Designing an antibody Fv against a Trichophyton cyanovirin-N domain

The surface covered by this binder was a patch of strands, loops and short helices on a cyanovirin-N domain-containing protein from Trichophyton. It presented aromatic side chains beside a charged loop, flanked by small polar residues and the end of the chain. All structures here came from models, and the effects on binding were predicted by scoring those modelled interfaces, not measured.

Target sequence: MSFHQSAQGVRLEDDHVLVAELRNDNGDYVTARLDLNSVLGNFNGNFSWGERDFSNSACNIRLQFDEAINLPILRATLTTSSGDQVARDVNLAERITNKNGCFELQ

Starting antibody Fv: VH: EVQLVESGGGLVQPGGSLRLSCAASGYNIRLWILHWVRQAPGKGLEWVARVNPKRGETSYNQKFKGRFTLSVDNSKNTAYLQMNSLRAEDTAVYYCARGFFEWWGQGTLVTVSS VL: DIQMTQSPSSLSASVGDRVTITCRSSQSSSSGLVLSFVHWYQQKPGKAPKLLIYTDDKLVSGVPSRFSGSGSGTDFTLTISSLQPEDFATYFCSQRYGDHTTFGQGTKVEIK

Modelled complex:
């Protein structure tokens, strides 16, 4: 199950830390944190899962819910390998799930 | 144009020290992870270390822990690999590489021999 | 300790042949708080390695479409669908676990 469907207060702290209150198996909401710099990189101006430190070469970083589909979209301006600035986004629900009140990657 | 240029290689006796430099141009070294990777003659690639230049955080292949130190001078757009207590098996071409290994320097040869 | 085992260690092939190189990781690490993928590199004599495929199957811009990557879990494959004269090189895989990167030992591709 994608994490946002069982979460409250989904937000981004320090431009790269995903924070939410996630519902655990007991039905309680507990605060969970995931540093997106541990799981996302920037490959030539594109978000790249399984890499690191995307925020080193990014600015205008924000988490935005797309109202049409209610998905947790991370948006940023990424620097390309040649130094150009490009607007990009990634759906965090692609790879991030809630397991018993903790973020997990799939 | 993005370039990484290694320098500081050469001949050194066992037990000696060398400092390698990786000079970056065409981009700001602070924005991208930097690695050192080595390749012994006729052999494969061996990861040595990485640094996040923005945060100063380093990680080392455990094989080299305590002998090699990676540092970055962001104002000079340059990374360094300090190599101490060198042994014959450290003979290799040493490369610096950026990010997810999408950019590599051409390497600098270190020869450790009596 | 993640180890990457490539096979074969060398091969000979003719221009136009389909070439397959495999890489086996000692453990799968894409789970929990970790995502880990395999990358593929080409190295020609006297030159630095060049990234071809990243994140298992993504082709780097400018790399010919005859190169492809596939696999999951612990078993990964680089395929050259129709070998060209410029493809003679040594090929490496790599995988990152945590901060450590491990390279395979390499596969030398020679023309026959």

Binder residues are marked VH or VL, for the heavy or light variable domain, and unmarked residues belong to the target. Numbering runs sequentially along each chain and follows no antibody scheme.

In the starting model, both antibody chains gathered around the target's Phe43. The charged loop of Glu51, Arg52 and Asp53 formed salt bridges with VL Arg96, VL Asp99 and VH Arg50, respectively. CDR-H1 and CDR-H2 covered Asn56 and Ser57, while CDR-L1 reached across Trp49 to Leu105. Each step mutated the parent, meaning the best design so far, and was judged against it.

Step 1 made the mutation VH L31S in CDR-H1, where the leucine rested against Ser57. The variant scored below the parent and was dropped. Serine still touched Ser57, so no partner had been lost, though its smaller side chain may have buried less surface.

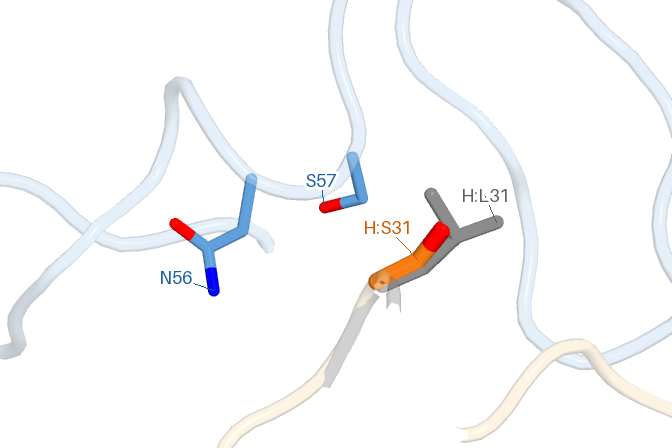
VH L31S beside target Asn56 and Ser57, with the old side chain in gray, the new one in orange and target residues in blue. Each close-up shows one of several predicted models, with close polar atoms joined by dashes; a bond that most other predictions lack is treated as absent in the text.

Step 2 combined VH F100E, VL G32E and VL Y54D. VH Phe100 in CDR-H3 lay against Gly41, Asn42, Phe43 and Glu51, VL Gly32 in CDR-L1 shared a backbone hydrogen bond with Leu105, and the framework residue VL Tyr54 leaned on Phe43. This variant was predicted to bind far worse and was discarded. It could not be placed reliably on the target. Trading aromatic rings for carboxylates around Phe43 was a plausible cause, but no mutation was isolated.

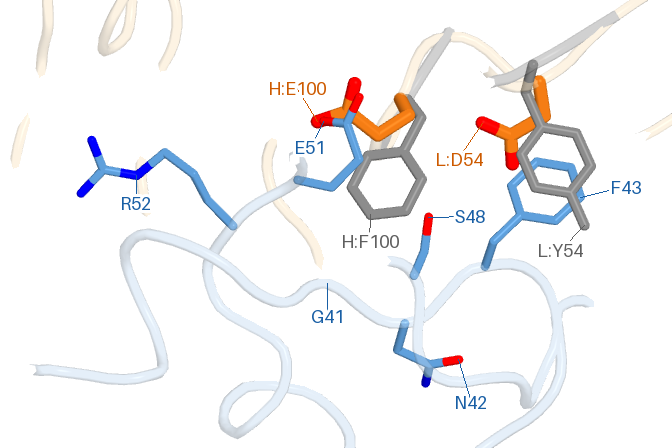
VH F100E and VL Y54D overlaid on the parent's pose, near target Gly41, Asn42, Phe43 and Glu51.

Step 3 paired VH L31Y, at the leucine next to Ser57, with VL G98W, at a CDR-L3 glycine that only grazed Arg52. Together they were expected to hurt, and neither was kept. The tyrosine reached Asn56 as well as Ser57, while the tryptophan still hardly met Arg52. These contacts did not explain the decline.

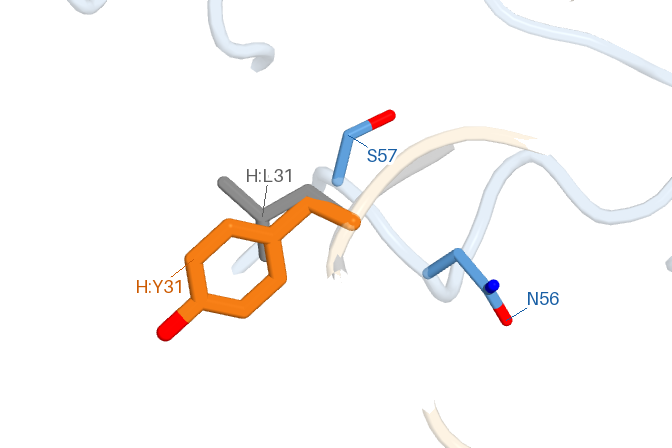
VH L31Y with target Asn56 and Ser57.

Step 4 introduced VL G32P and VL Y54R, replacing the glycine bonded to the Leu105 backbone and the tyrosine beside Phe43. The variant scored about level with the parent, which stayed. Proline preserved the backbone bond and touched Glu104, while arginine lay against Phe43 and hydrogen-bonded to Ser48. The pair was probably tolerated because each residue could continue its predecessor's job.

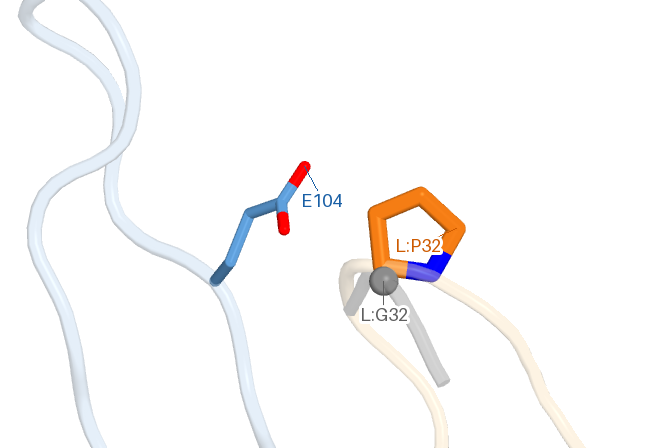
VL G32P with target Glu104.

Step 5 tested VH N52Q in CDR-H2, where the asparagine hydrogen-bonded to Asn56. The variant was predicted to bind worse and was set aside. Glutamine bonded to the same residue, so the contacts gave no clear reason. Perhaps the longer, more flexible side chain cost more to hold in place.

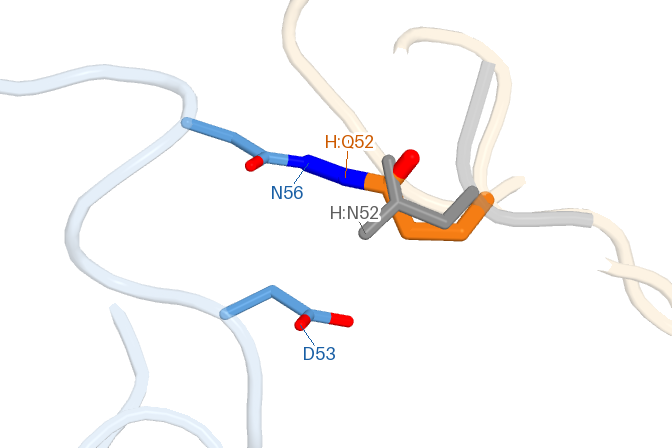
VH N52Q near target Asp53 and Asn56.

Step 6 reversed a charge in CDR-L3 with VL R96D. The arginine had hydrogen-bonded to the Gly50 backbone, formed a salt bridge with Glu51 and lain against Arg52 despite their like charges. The reversal was expected to hurt, so arginine stayed. Aspartate lost these interactions and put a negative charge near Glu51, which likely repelled it. The bridge from VL Asp99 to Arg52 also disappeared, although VL Leu33 gained contact with Phe103.

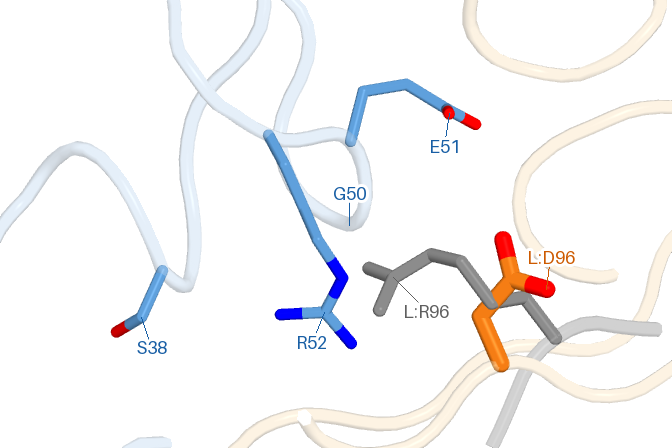
VL R96D among target Ser38, Gly50, Glu51 and Arg52.

In step 7, VL F37M replaced a CDR-L1 ring that sat against Trp49 and Gly50. Predicted binding was essentially unchanged, and the parent was retained. Methionine kept only the Gly50 contact, suggesting that the ring's contact with Trp49 brought little net benefit.

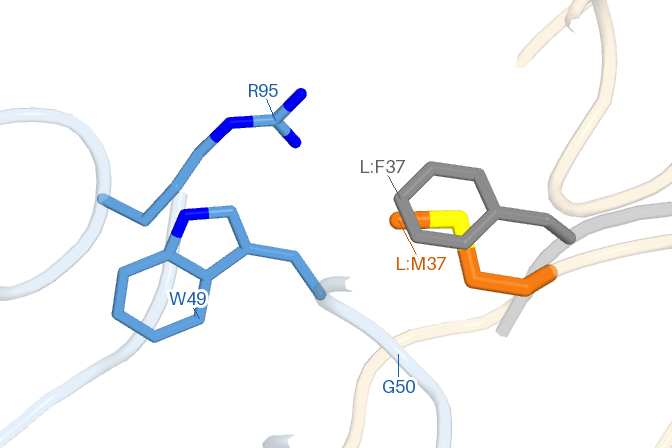
VL F37M near target Trp49, Gly50 and Arg95.

Step 8 made VH E102K in CDR-H3, where the glutamate lay alongside Phe43. It scored below the parent and was not adopted. Lysine still met Phe43, and VH Trp103 gained contact with Ser81, but VL Arg96 lost its salt bridge to Glu51. The charge reversal may therefore have acted indirectly, by unsettling the binder's hold on the charged loop.

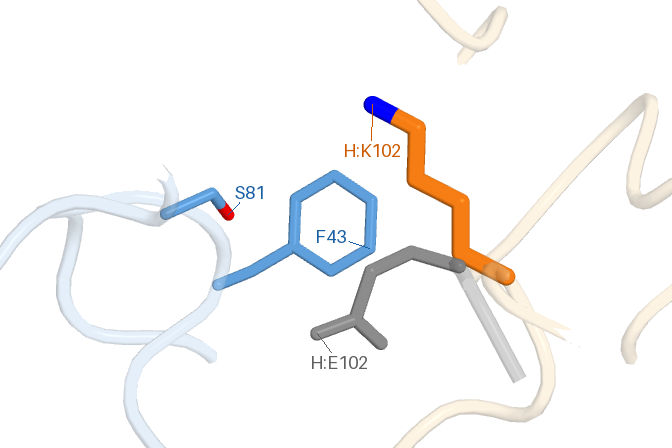
VH E102K with target Phe43 and Ser81.

Step 9 brought together VH R98I, VL F37L and VL R96H. VH Arg98 in CDR-H3 had hydrogen-bonded to Ser81, VL Phe37 had covered Trp49 and Gly50, and VL Arg96 had engaged Gly50 through Arg52. The combination was predicted to bind worse and was dropped. Isoleucine found no lasting partner, leucine touched only Gly50, histidine merely brushed Glu51, and VH Trp32 lost Thr79. Step 6 made the loss of VL Arg96 a likely contributor, though its share could not be separated.

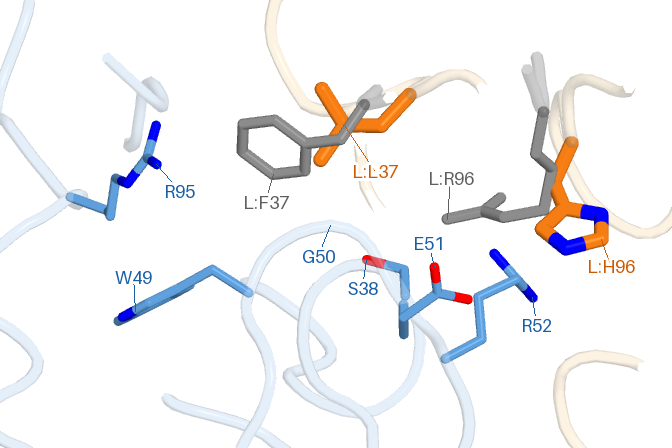
VL R96H and VL F37L around target Trp49, Gly50, Glu51 and Arg52.

Step 10 made VL S30V at a CDR-L1 serine with no stable target contact. The mutation was expected to help, and this design became the parent. Valine settled against Gln106 at the end of the target chain, and VL Thr55 gained a hydrogen bond to Ser48. A branched nonpolar side chain probably buried surface that serine had left uncovered.

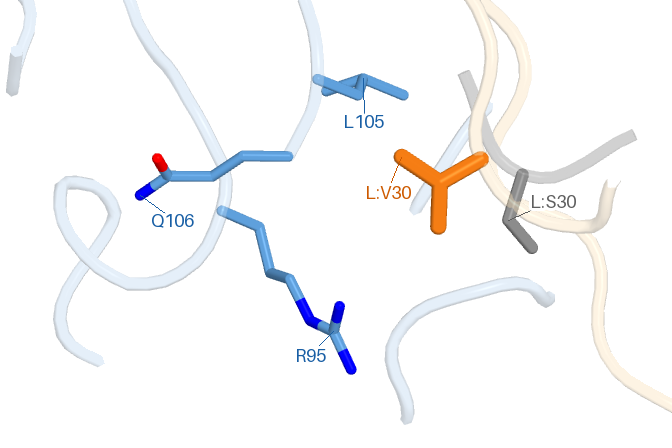
VL S30V near target Arg95, Leu105 and Gln106.

Step 11 joined VH N52R, at the asparagine bonded to Asn56, with VL V60T, at a CDR-L2 valine that skimmed Phe43. The pair scored far below the parent and was rejected. The new arginine formed a salt bridge with Asp53 but also approached the positive charge of target Arg52. VH Arg50 and VH Ile33 both lost Asp53, and VL Thr55 lost Ser48, while VL Phe37 gained Arg95. The arginine may have displaced established partners of Asp53, although it was not tested alone.

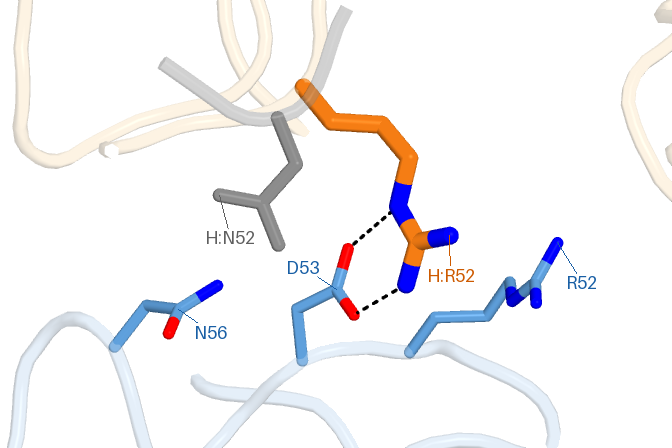
VH N52R with target Arg52, Asp53 and Asn56.

Step 12 combined VH L31D, VH K54Y and VL D99N. In this parent, VH Leu31 lightly touched Asn56 and Ser57, VH Lys54 in CDR-H2 lay against Asn56 and bonded to its backbone, and VL Asp99 paired with Arg52. The variant was predicted to bind far worse and went no further. Modelling gave no dependable arrangement of the complex. Disturbing the Asn56 region and a salt bridge at once may have been too much, but the cause remained unresolved.

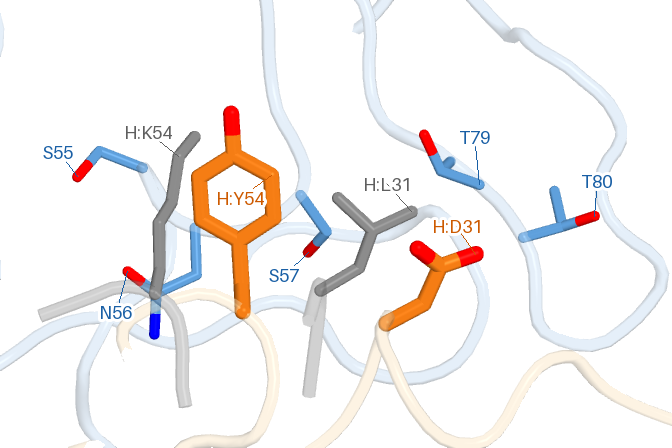
VH L31D and VH K54Y near target Ser55, Asn56, Ser57 and Thr79.

Step 13 tested VH R98S, replacing the arginine that hydrogen-bonded to Ser81. It scored about the same as the parent and was not carried forward. Serine made no persistent contact and VL Thr55 lost Ser48, but VH Trp103 met Ser81 and VL Leu33 met Phe103. Either the arginine's bond mattered little or the new packing made up for it.

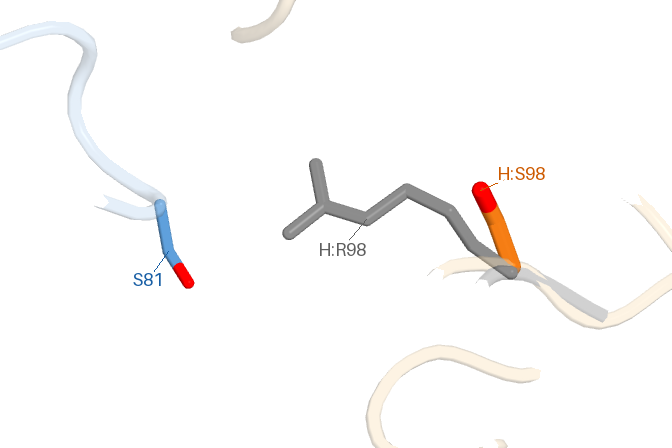
VH R98S with target Ser81.

Step 14 paired VH F101L, at a CDR-H3 position without regular target contact, with VL F37A, at the ring against Trp49 and Gly50. The variant was predicted to bind better and became the parent. The leucine still had no steady partner, but the alanine touched Gly50 and formed a backbone-to-backbone hydrogen bond with it. VL Leu33 gained Phe103, VL Leu35 gained Val39, and VL Arg96 bonded to the Ser38 backbone. Meanwhile, VH Phe100 lost Gly41 and VL Asp99 lost its bridge to Arg52. The small alanine may have let VL sit closer than phenylalanine or methionine allowed, though VH F101L could also have contributed.

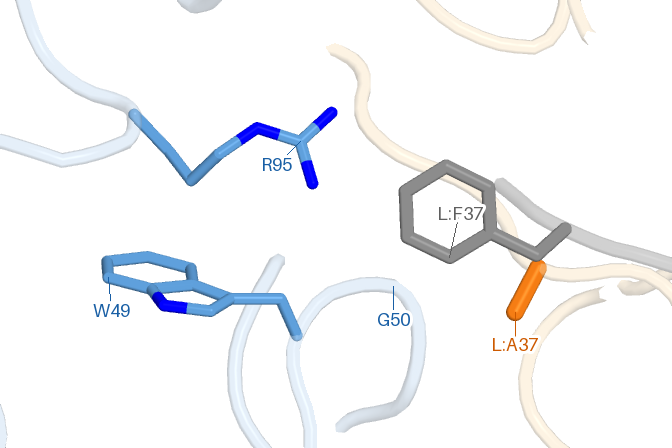
VL F37A near target Trp49, Gly50 and Arg95.

Step 15 applied VH E102K to this new parent, in which the glutamate still adjoined Phe43. The mutation was expected to hurt greatly, and glutamate was retained. Lysine kept the Phe43 contact and VH Phe100 gained Gly41, Asn42 and Ser48, but VL Arg96 lost a hydrogen bond to the Glu51 backbone. As in step 8, the lost interaction involved Glu51, again suggesting an indirect effect on the charged loop.

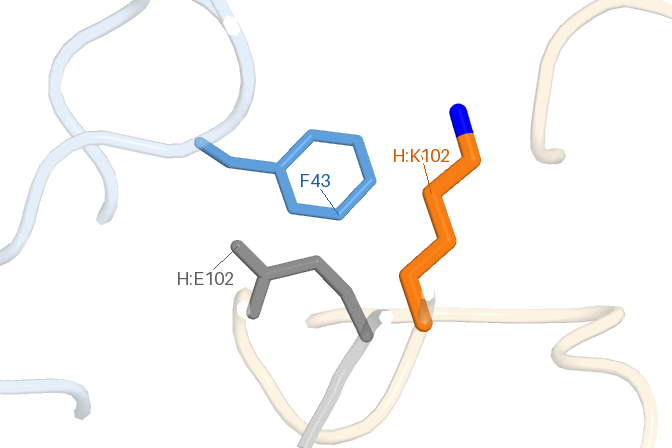
VH E102K beside target Phe43.

Step 16 made VL L33N in CDR-L1, where the leucine now rested on Phe103. The variant scored below the parent and was dropped. Asparagine made only glancing contact with Leu34, Val39, Phe103 and Leu105, and VH Trp32 lost Thr79. A polar amide was probably a poor match for such nonpolar surroundings.

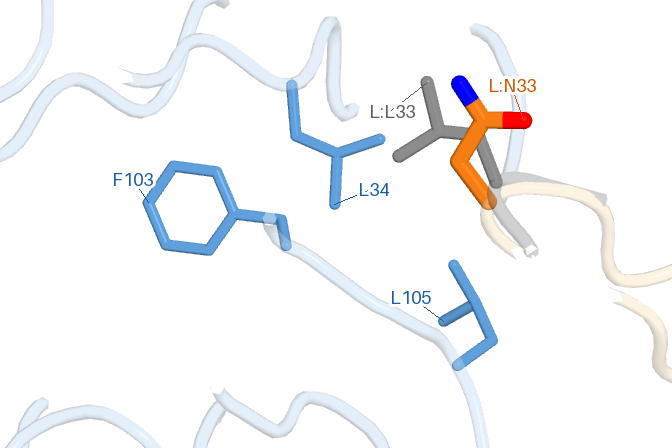
VL L33N among target Leu34, Phe103 and Leu105.

Step 17 combined the same VL L33N at Phe103 with VH R30K, at a CDR-H1 arginine that just reached Asn56. This variant was also predicted to bind worse, leaving the parent in place. Lysine stayed marginal at Asn56, and asparagine again only skirted the nonpolar patch. The salt bridge from VL Asp99 to Arg52 returned, but apparently could not make up for the missing leucine.

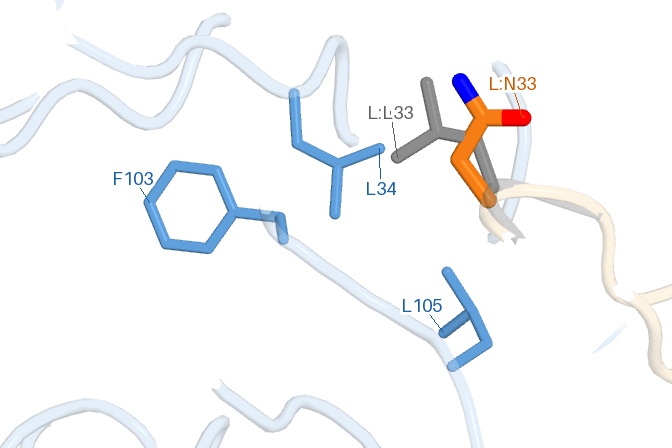
VL L33N in the paired variant, with target Leu34, Phe103 and Leu105.

Step 18 introduced VH I33P, VH G99D and VL D99T. VH Ile33 in CDR-H1 had pressed against Asp53, VH Gly99 in CDR-H3 had no consistent contact, and VL Asp99 had only grazed Arg52. The variant scored above the parent, and all three mutations were kept. Proline maintained the Asp53 contact, the threonine and VH Arg50 both packed against Arg52, and VH Phe100 regained Gly41 and Asn42. The new aspartate sat near Glu51, normally an unfavorable pairing. Closer packing may have outweighed that repulsion, but no single mutation could be credited.

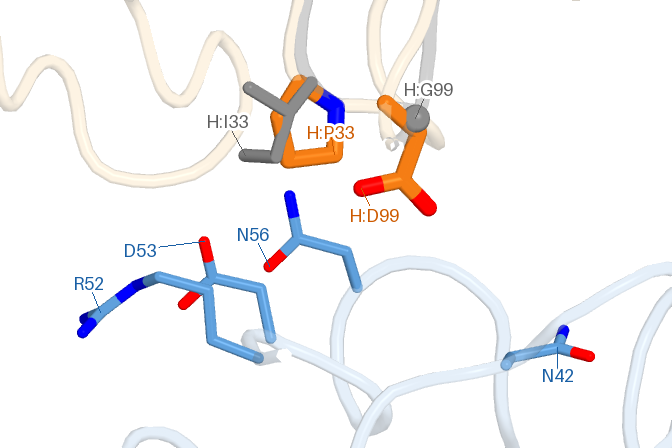
VH I33P and VH G99D near target Asn42, Arg52, Asp53 and Asn56.

The design from step 18 was the best overall. It carried VH I33P, G99D and F101L together with VL S30V, F37A and D99T. Its interface was modelled with confidence, and it was predicted to bind far better than the starting Fv.

Final sequence: VH: EVQLVESGGGLVQPGGSLRLSCAASGYNIRLWPLHWVRQAPGKGLEWVARVNPKRGETSYNQKFKGRFTLSVDNSKNTAYLQMNSLRAEDTAVYYCARDFLEWWGQGTLVTVSS VL: DIQMTQSPSSLSASVGDRVTITCRSSQSSVSGLVLSAVHWYQQKPGKAPKLLIYTDDKLVSGVPSRFSGSGSGTDFTLTISSLQPEDFATYFCSQRYGTHTTFGQGTKVEIK

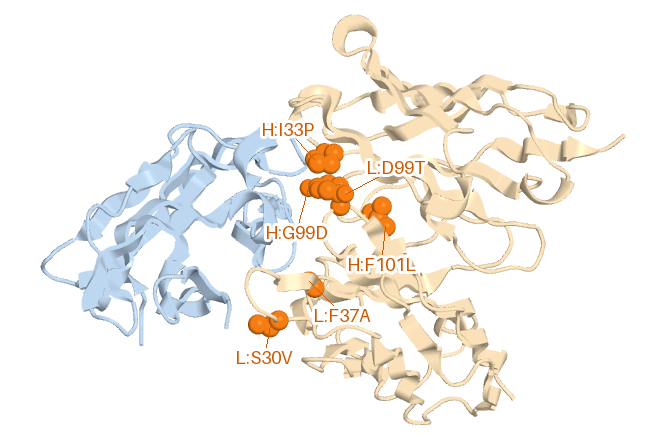
The whole final complex, with the target in pale blue, the binder in pale orange and side chains that differ from the start as orange spheres.

Taken together, the predictions favored a binder that surrounded Phe43 with substantial side chains and met the charged loop with well-placed polar ones. Around Phe43, the best design kept aromatic VH Phe100 along with VL Leu51 and VL Tyr54, although arginine could replace that tyrosine in one paired change. At the loop, it used positive VL Arg96 and hydrogen-bonding VL His39 for Glu51, and positive VH Arg50 for Asp53. Single mutations supported keeping the arginine at VL 96, the glutamate at VH 102, the short amide of VH Asn52 facing Asn56, and VH Leu31 beside Ser57.

Along CDR-L1, the predictions favored nonpolar side chains: VL Val30 at Leu105 and Gln106, VL Leu33 at Phe103, and VL Leu35 across Val39 and Trp49. A small residue at VL 37, introduced alongside VH F101L, accompanied a backbone bond to Gly50. The changes to avoid were charge reversals at VL 96 or VH 102, longer side chains at VH 52, a polar amide at VL 33 and, on less direct evidence, acids in place of the rings around Phe43. Added contacts alone did not ensure better predicted binding, and the favored designs extended their packing while preserving the hold on Glu51 and Asp53.